A helical minibinder for a PPPDE domain-containing protein

The site on this PPPDE domain-containing protein from Hyphomicrobiales posed a problem of covering an uneven, largely nonpolar surface. A short helical stretch and several loops presented aliphatic and aromatic side chains, interspersed with polar groups. A 70-residue helical minibinder had to fit against the former without leaving the latter buried and unpaired.

Target sequence: MAAALNSAGKGQHHTSRREADQRAGQYFVEFRSRYALSYGHTFLVHGRLNARGEVGQVTADQVAGLHPAGEGPQLWSVGHVVPVPSETGPSDGDLEDEYISARFRVVMDEAQYRRVAAYIRDKQETSPMWHAVLNNCNRWVGEVAQFMGLEAPSNTLLYPADYIASLRALNNGKVKEVEFTSDRVQ

Starting binder sequence: MTFEEEVDDFYAMKRDHLAANPDFSPEERAEFERHLAVARAILLGDLDAASEIPEEQARMLRDFAEEKRR

Backbone model:
């Protein structure tokens, strides 16, 4: 009960409690855009911040975003008129820091992170189709942002870097107040 | 910025991508330009372009455009 908070008065546990408080903000979702050749891509990375509070090296299982399936441009082209098969993991260039053109990081505690990570995983499993206008990388990322309680830019046709910059601008000053809807009385 | 300007900016970026990518053959470029032109025309209200693709997909694009114009 209240003793749990006061039990942090144990010497090592006092330090551990401050570390635990710092670690409550140790998880992240970072919305990113990248250049890939001439056309960009909007995606996100998520996970645990390292001991220095940094994102660190990102692995493939930490990347989520919606893009046409396959390695050639054919589905990208056809996907401007009709939906085409998608993939929701990393695409070429997503793991390369040098390609990042814009980013917006949200830091959260473990409970918040587990909820958003579960949402991302479910969204990846239920997103079989890509459409350049109706269900593109921007819209997909924007829906994750909305799940997190953020405002998403209404223009999903923006260039990826502009979409991420707009997402950041819409939520500047609100990041410290971001809460998941499950924590609110309806 | 109007919806029409947003659409035009969007497709300008796509055409720039096609022009800048050295891996596209001339045939691929022509095919991709055609796909972009049809999608753009539908978003801008061209009823003839809408008949070139399945009715459900054309309707979804028109509904998207109507929603954005509101």
């Amino acid at each position: 009960m209240a003793a749990a908070l006061n039990s942090a008065g144990k010497g090592q546990h006092h330090t551990s409690r401050r570390e635990a408080d710092q670690r409550a903000g140790q998880y992240f979702v970072e919305f990113r855009s990248r250049y890939a050749l001439s056309y960009g891509h909007t995606f996100l990375v998520h996970g645990r911040l390292n001991a220095r509070g940094e994102v660190g090296q990102v692995t493939a299982d930490q990347v989520a975003g919606l893009h046409p399936a396959g390695e050639g441009p054919q589905l990208w082209s056809v996907g401007h008129v009709v939906p085409v098969p998608s993939e929701t993991g990393p695409s070429d260039g997503d793991l390369e820091d040098e390609y990042i053109s814009a980013r917006f990081r949200v830091v959260m505690d473990e409970a918040q992170y587990r909820r958003v990570a579960a949402y991302i995983r479910d969204k990846q499993e239920t997103s079989p189709m890509w459409h350049a206008v109706l269900n593109n990388c921007n819209r997909w990322v924007g829906e994750v942002a909305q799940f997190m309680g953020l405002e998403a830019p209404s223009n999903t046709l923006l260039y990826p870097a502009d979409y991420i910059a707009s997402l950041r601008a819409l939520n500047n000053g609100k990041v410290k107040e971001v809460e998941f809807t499950s924590d609110r009385v309806q | 910025m109007t919806f029409e300007e947003e659409v035009d900016d969007f497709y300008a970026m796509k055409r720039d991508h096609l022009a800048a990518n050295p891996d596209f053959s001339p045939e691929e470029r022509a095919e991709f330009e055609r796909h972009l032109a049809v999608a753009r025309a539908i978003l801008l209200g061209d009823l003839d372009a809408a008949s070139e693709i399945p009715e459900e997909q054309a309707r979804m694009l028109r509904d998207f455009a109507e929603e954005k114009r509101r």

All structures were computed, and so was every verdict on whether a replacement strengthened binding, weakened it or left it intact; nothing was measured. Each candidate was compared with its parent, the best design up to that point. Replacements always refer to the binder.

1. Tyr11Phe removed a hydroxyl from a helix 1 residue that only grazed the target's His80 and Val133. The replacement was predicted to boost binding, and the candidate became the parent. Phe11 made the same marginal contacts, so these did not explain the gain. Possibly the hydroxyl had been costly to shield from water.

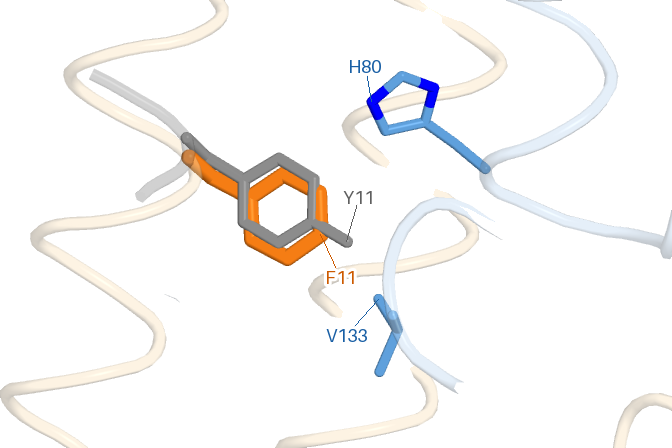
Tyr11Phe beside target His80 and Val133, with the old side chain in gray, the new one in orange and target residues in blue. Only one of the repeated predictions is pictured each time, with dashes for its possible hydrogen bonds; some don't hold up in repeat predictions, and the text doesn't count them.

2. Lys14Leu/Leu18Arg altered two positions in helix 1. Lys14 had lain against the target's Tyr39, Trp76 and His80, hydrogen-bonding to the last, while Leu18 had touched Trp76. The pair was predicted to be very harmful, and no reliable bound arrangement emerged. Leucine could not supply the lysine's hydrogen bond, and arginine brought charge to a nonpolar contact; either might have been responsible.

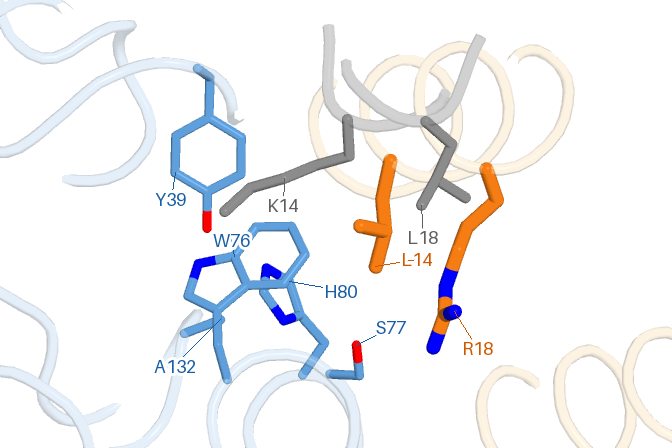
Lys14Leu/Leu18Arg with target Tyr39, Trp76, Ser77, His80 and Ala132.

3. Met60Leu introduced a branched side chain in helix 4, where methionine had rested on the target's Leu134. It was predicted to be harmless but offered no clear gain, so Met60 stayed. Leucine kept the contact, suggesting that either nonpolar shape could cover this spot.

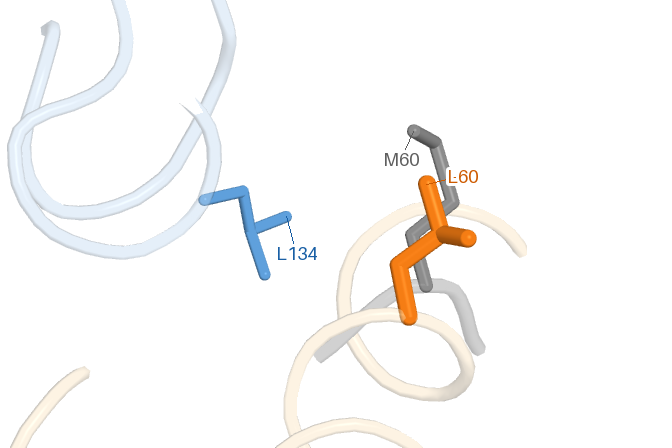
Met60Leu next to target Leu134.

4. Gln57Ser/Phe64Tyr also lay in helix 4. Gln57 had touched the target's Val82 and Pro83, and Phe64 its Val133 and Leu134. Together they were predicted to boost binding, and both were carried forward. Ser57 kept only Val82, while Tyr64 kept both partners. The binder's Pro54 and Met60 now reached target Val82 and Pro83, respectively, although its Phe32 lost target Gln74. The smaller serine may have let its neighbors settle closer, but neither replacement was tested alone.

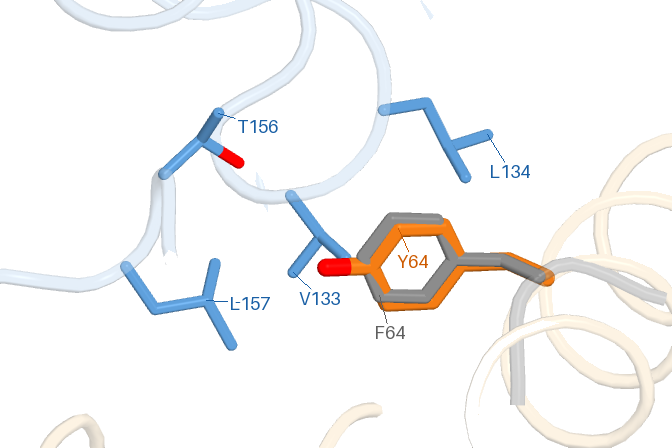
Phe64Tyr among target Val133, Leu134, Thr156 and Leu157.

5. Tyr64Met exchanged the ring lying on the target's Val133 and Leu134 for a flexible chain. This was predicted to diminish binding sharply. Met64 still touched both residues, so the identity of its partners did not account for the loss. A broad, rigid ring probably covered them more effectively.

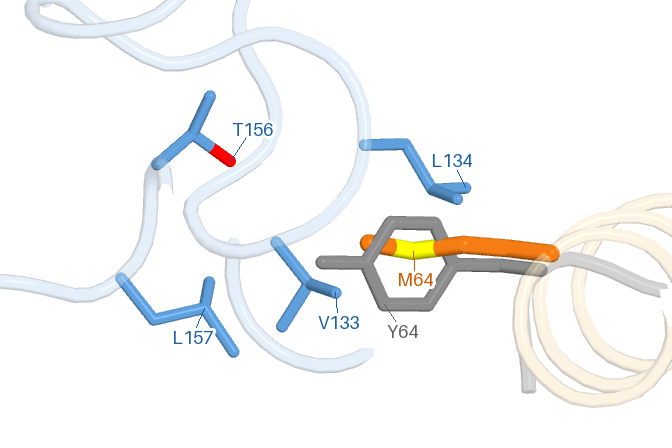
Tyr64Met with target Val133, Leu134, Thr156 and Leu157.

6. Lys14Met/His17Phe made helix 1 less polar. Lys14 had contacted the target's Tyr39 and Trp76 and hydrogen-bonded to its His80; His17 had leaned on Tyr39. The candidate was predicted to bind far more weakly. Met14 preserved the packing but not the hydrogen bond. Phe17 touched target Leu37, Tyr39 and Trp76, and its backbone bonded to Ser38. These additions evidently did not compensate, and the missing lysine amine was a plausible cause.

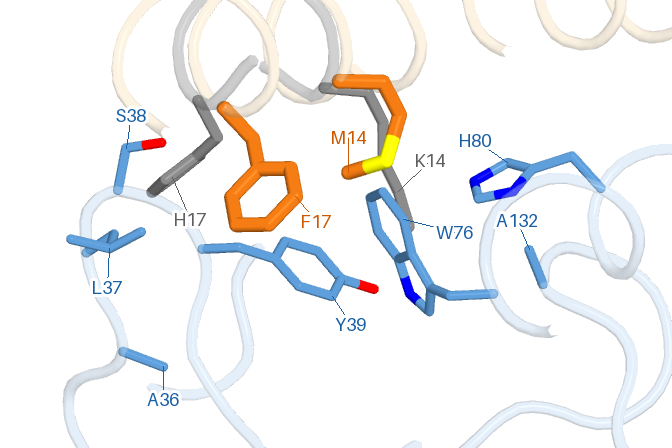
Lys14Met/His17Phe near target Leu37, Ser38, Tyr39, Trp76 and His80.

7. Asp23Glu/Val38Ile lengthened two side chains by one carbon each. Asp23, in a loop, had no persistent target contact, whereas Val38 in helix 2 had met the target's Val81. The combination was predicted to be helpful and became the parent. Glu23 likewise found no steady partner, and Ile38 remained on Val81. Fuller coverage of that valine was a reasonable explanation, although a contribution from Glu23 could not be excluded.

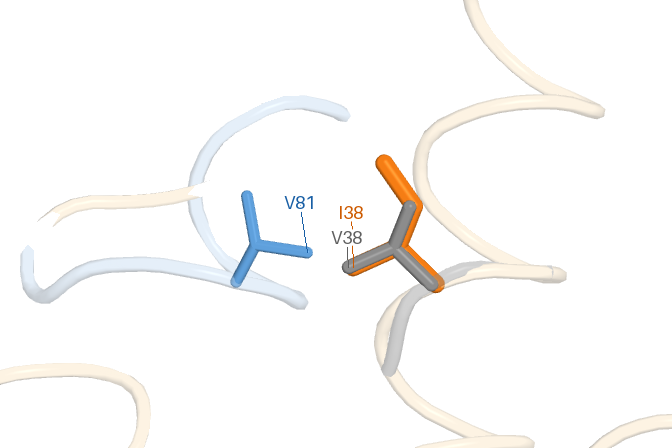
Val38Ile against target Val81.

8. Met60Gln/Leu61Phe changed adjacent residues in helix 4. Met60 had covered the target's Pro83 and Leu134, and Leu61 its His131, Val133 and Leu134. The replacements were predicted to diminish binding. Gln60 lost Pro83, and Phe61 traded Leu134 for Val81. The binder's His35 gained a hydrogen bond to the backbone of target Ser77, but its Ala39 and Ser57 lost their contacts. A polar amide and a bulkier ring may each have disturbed a close nonpolar fit.

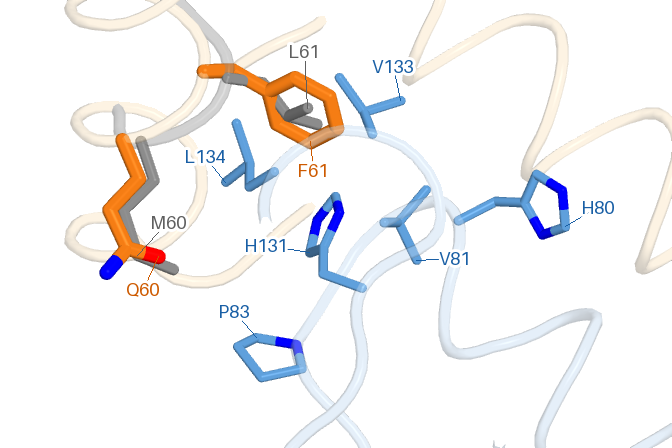
Met60Gln/Leu61Phe with target Val81, Pro83, His131, Val133 and Leu134.

9. Phe11Tyr/Ser57Thr restored a hydroxyl in helix 1 and added a methyl in helix 4. Phe11 had brushed the target's His80, and Ser57 had sat against its Val82. The pair was predicted to be strongly harmful. Tyr11 had no lasting contact, while Thr57 moved to target Pro83, which the binder's Met60 no longer touched. Undoing the first candidate's replacement probably cost something, and the branched threonine may also have crowded its surroundings.

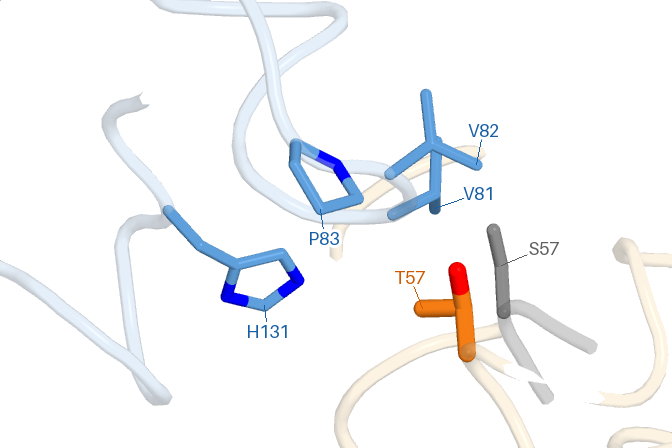
Ser57Thr beside target Val81, Val82, Pro83 and His131.

10. Leu61Gly/Tyr64Leu shrank two helix 4 residues that had shared the target's Val133 and Leu134, with Leu61 also touching His131. This was predicted to diminish binding greatly. The binder shifted, leaving Gly61 only just within reach of target Val82 and Pro83 and placing Leu64 on Pro85. Its Glu28 also lost a hydrogen bond to target Gln74. Removing so much nonpolar surface probably released an anchor, and glycine may have destabilized the helix.

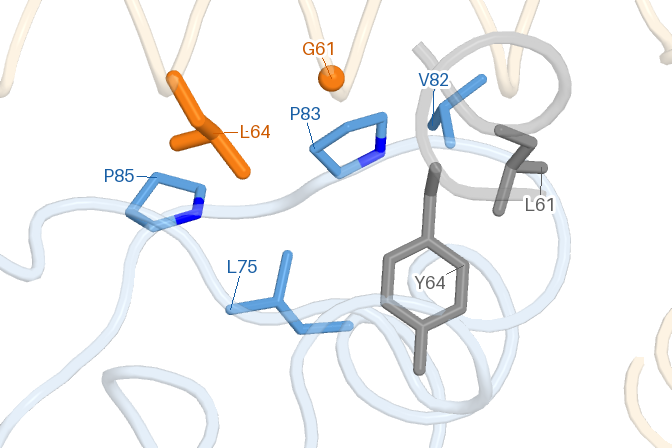
Leu61Gly/Tyr64Leu near target Leu75, Val82, Pro83 and Pro85, with the parent superimposed on the candidate's pose.

11. Met13Ser/Leu43His put polar groups in helices 1 and 2, where Met13 had contacted the target's Tyr159 and Leu43 its Val133. The candidate was predicted to bind much less well, and the binder could not be placed with confidence. Serine was probably too short to reach the tyrosine, and histidine a poor partner for valine, but their effects were not separated.

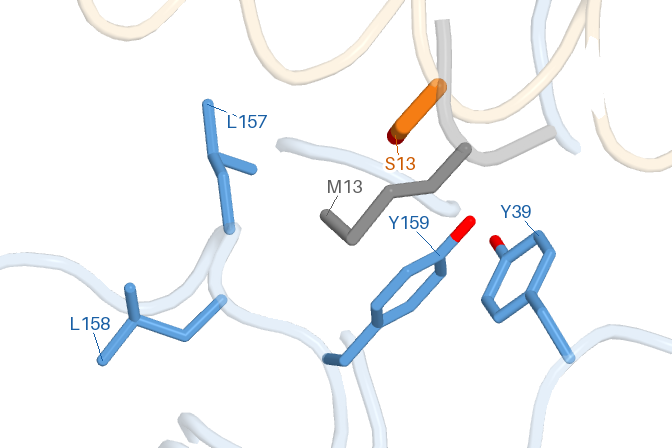
Met13Ser with target Tyr39, Leu157, Leu158 and Tyr159.

12. Asn21Ile replaced a loop residue that had skimmed the target's Leu37 and Ser38. It was predicted to be harmful. Ile21 reached target Trp76, and the binder's Glu23 met Pro73. Its Phe32 left target Pro73 for Trp76 and His80, while its Ala39 lost His80. The new nonpolar contact thus seemed to come at the price of rearranged packing. Asparagine may also have suited the loop's backbone better.

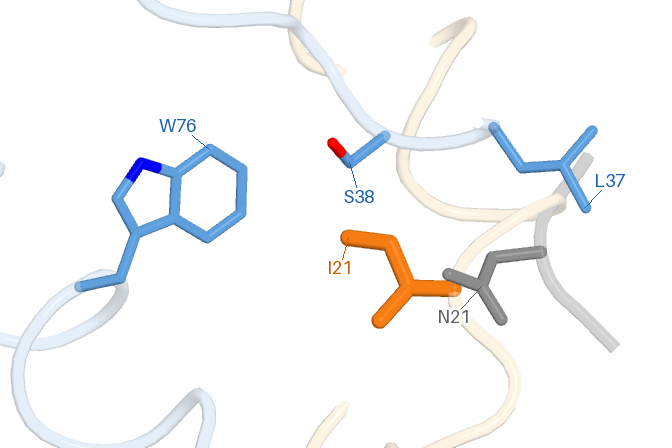
Asn21Ile near target Leu37, Ser38 and Trp76.

13. His17Phe/Tyr64Phe placed phenylalanine in helices 1 and 4. His17 had touched the target's Ser38 and Tyr39, and Tyr64 its Val133 and Leu134. The pair was predicted to leave binding about unchanged, and the parent was retained. Both rings kept those partners, with Phe17 adding Trp76 and Phe64 adding Leu157. Unless opposing effects had canceled, the hydroxyl at position 64 was dispensable and Phe17 was tolerated. That pointed toward Lys14Met as the liability in candidate 6.

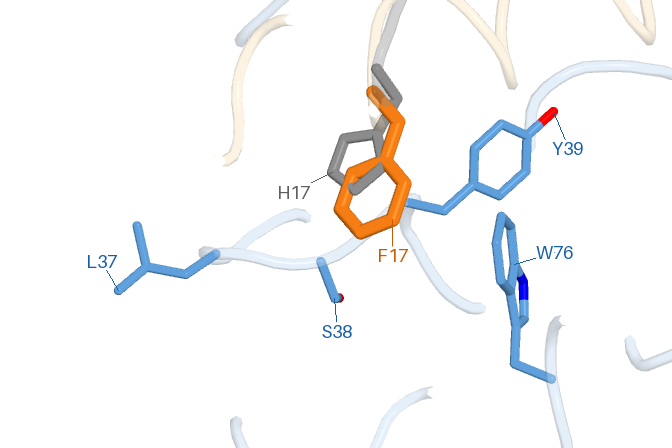
His17Phe with target Leu37, Ser38, Tyr39 and Trp76.

14. Ala39Asp/Leu61Asp introduced carboxylates in helices 2 and 4. Ala39 had rested on the target's His80, and Leu61 on its His131, Val133 and Leu134. The replacements were predicted to diminish binding severely, and no credible complex was obtained. Burying charge in such close, mostly nonpolar contacts would probably have required shedding water with little compensation.

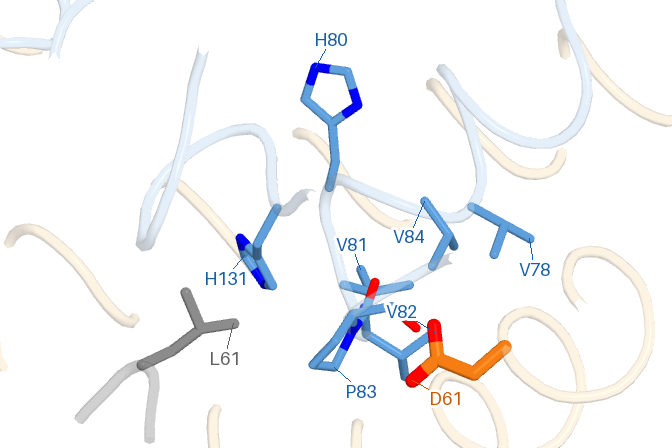
Leu61Asp near target His80, Val81, Val82, Pro83 and His131, with the candidate superimposed on the parent's pose.

15. Phe10Arg/Lys68Gln affected both ends of the binder. Phe10 had covered the target's Ala132, Val133 and Leu157, and Lys68 had hydrogen-bonded to the backbone of its Ser154. The combination was predicted to be highly harmful. Arg10 touched Leu157 and Leu158 but abandoned Ala132 and Val133, and Gln68 had no stable partner. The binder's Glu6 gained a hydrogen bond to target Asn155, apparently too little to offset the two losses.

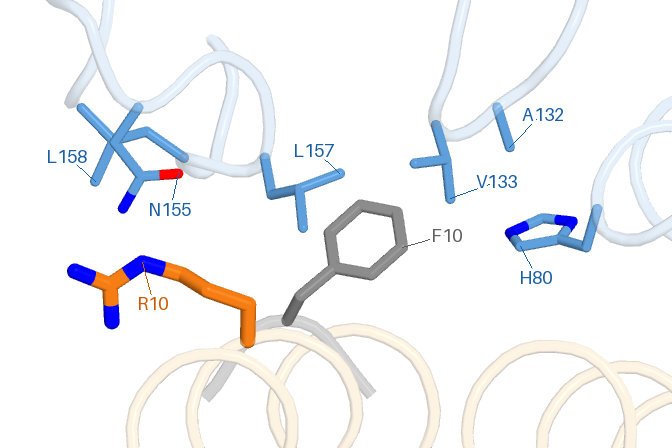
Phe10Arg among target Ala132, Val133, Asn155, Leu157 and Leu158.

16. Tyr64Ile put a β-branched side chain in place of the ring on the target's Val133 and Leu134. It was predicted to diminish binding substantially. Ile64 retained only Leu134, and the binder's Ala39 and Met60 lost target His80 and Pro83, respectively. Together with the methionine result, this suggested that position 64 needed aromatic shape as well as hydrophobicity.

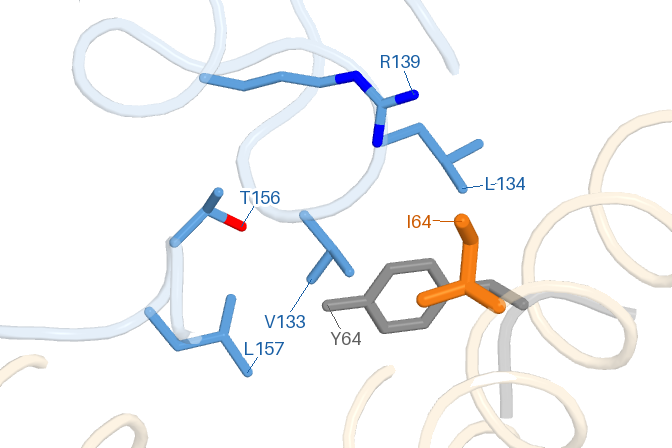
Tyr64Ile with target Val133, Leu134, Thr156 and Leu157.

17. Val7Leu/Ile53Phe enlarged two nonpolar residues. Val7 in helix 1 had made glancing contact with the target's Leu157, and Ile53, in a loop, had lain on its Val81. The pair was predicted to be very harmful. Leu7 reached target Val133, as did the binder's Phe3 and Phe11, and Phe53 touched Val81 and Val82. However, the binder's Phe32, Ala39 and Pro54 lost target Pro73, His80 and Val82, respectively. The extra bulk may have pushed well-fitted surfaces apart.

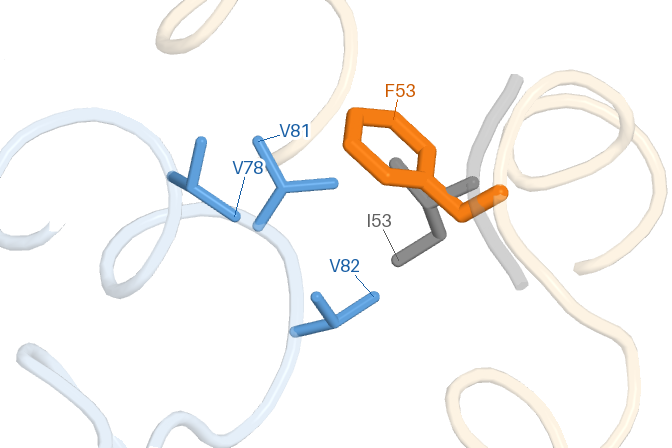
Ile53Phe near target Val78, Val81 and Val82, with the parent superimposed on the candidate's pose.

The best design was candidate 7, carrying Tyr11Phe/Asp23Glu/Val38Ile/Gln57Ser/Phe64Tyr. It was predicted to bind far better than the starting design, and its interface was modelled with confidence.

Final binder sequence: MTFEEEVDDFFAMKRDHLAANPEFSPEERAEFERHLAIARAILLGDLDAASEIPEESARMLRDYAEEKRR

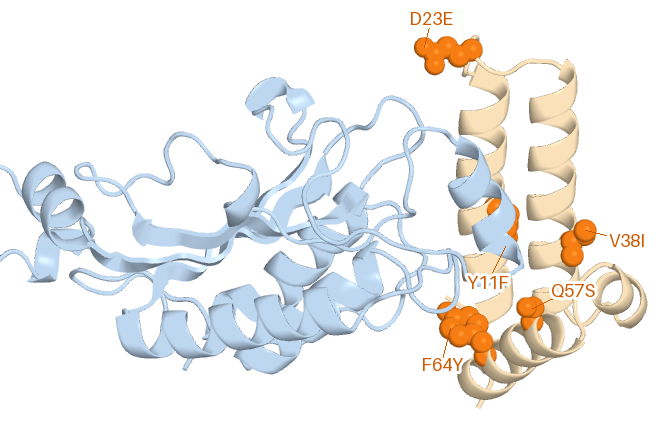
The final complex, with the target in pale blue, the binder in pale orange and side chains that differ from the start as orange spheres.

The predictions favored close nonpolar coverage of the target's Val133 and Leu134 by the binder's Phe10, Leu43, Leu61 and an aromatic residue at position 64, with methionine or leucine at 60. Along target Val81 and Val82, the preferred binder had Ile38, Ile53 and a small Ser57. It also kept Met13 on target Tyr159, a ring at position 17 beside target Tyr39, and phenylalanine rather than tyrosine at 11.

Around target Trp76 and His80, the predictions favored Lys14, which supplied both packing and a hydrogen bond, and a compact Ala39. The binder's Glu28, His35 and Lys68 added hydrogen bonds to target Gln74, Ser77 and the Ser154 backbone, respectively. Many of these preferences rested on paired replacements and were therefore tentative. Overall, the predictions argued against charged or polar groups at the nonpolar contacts, aliphatic residues at position 64, isoleucine in place of Asn21, and added bulk that gained new contacts by displacing established ones.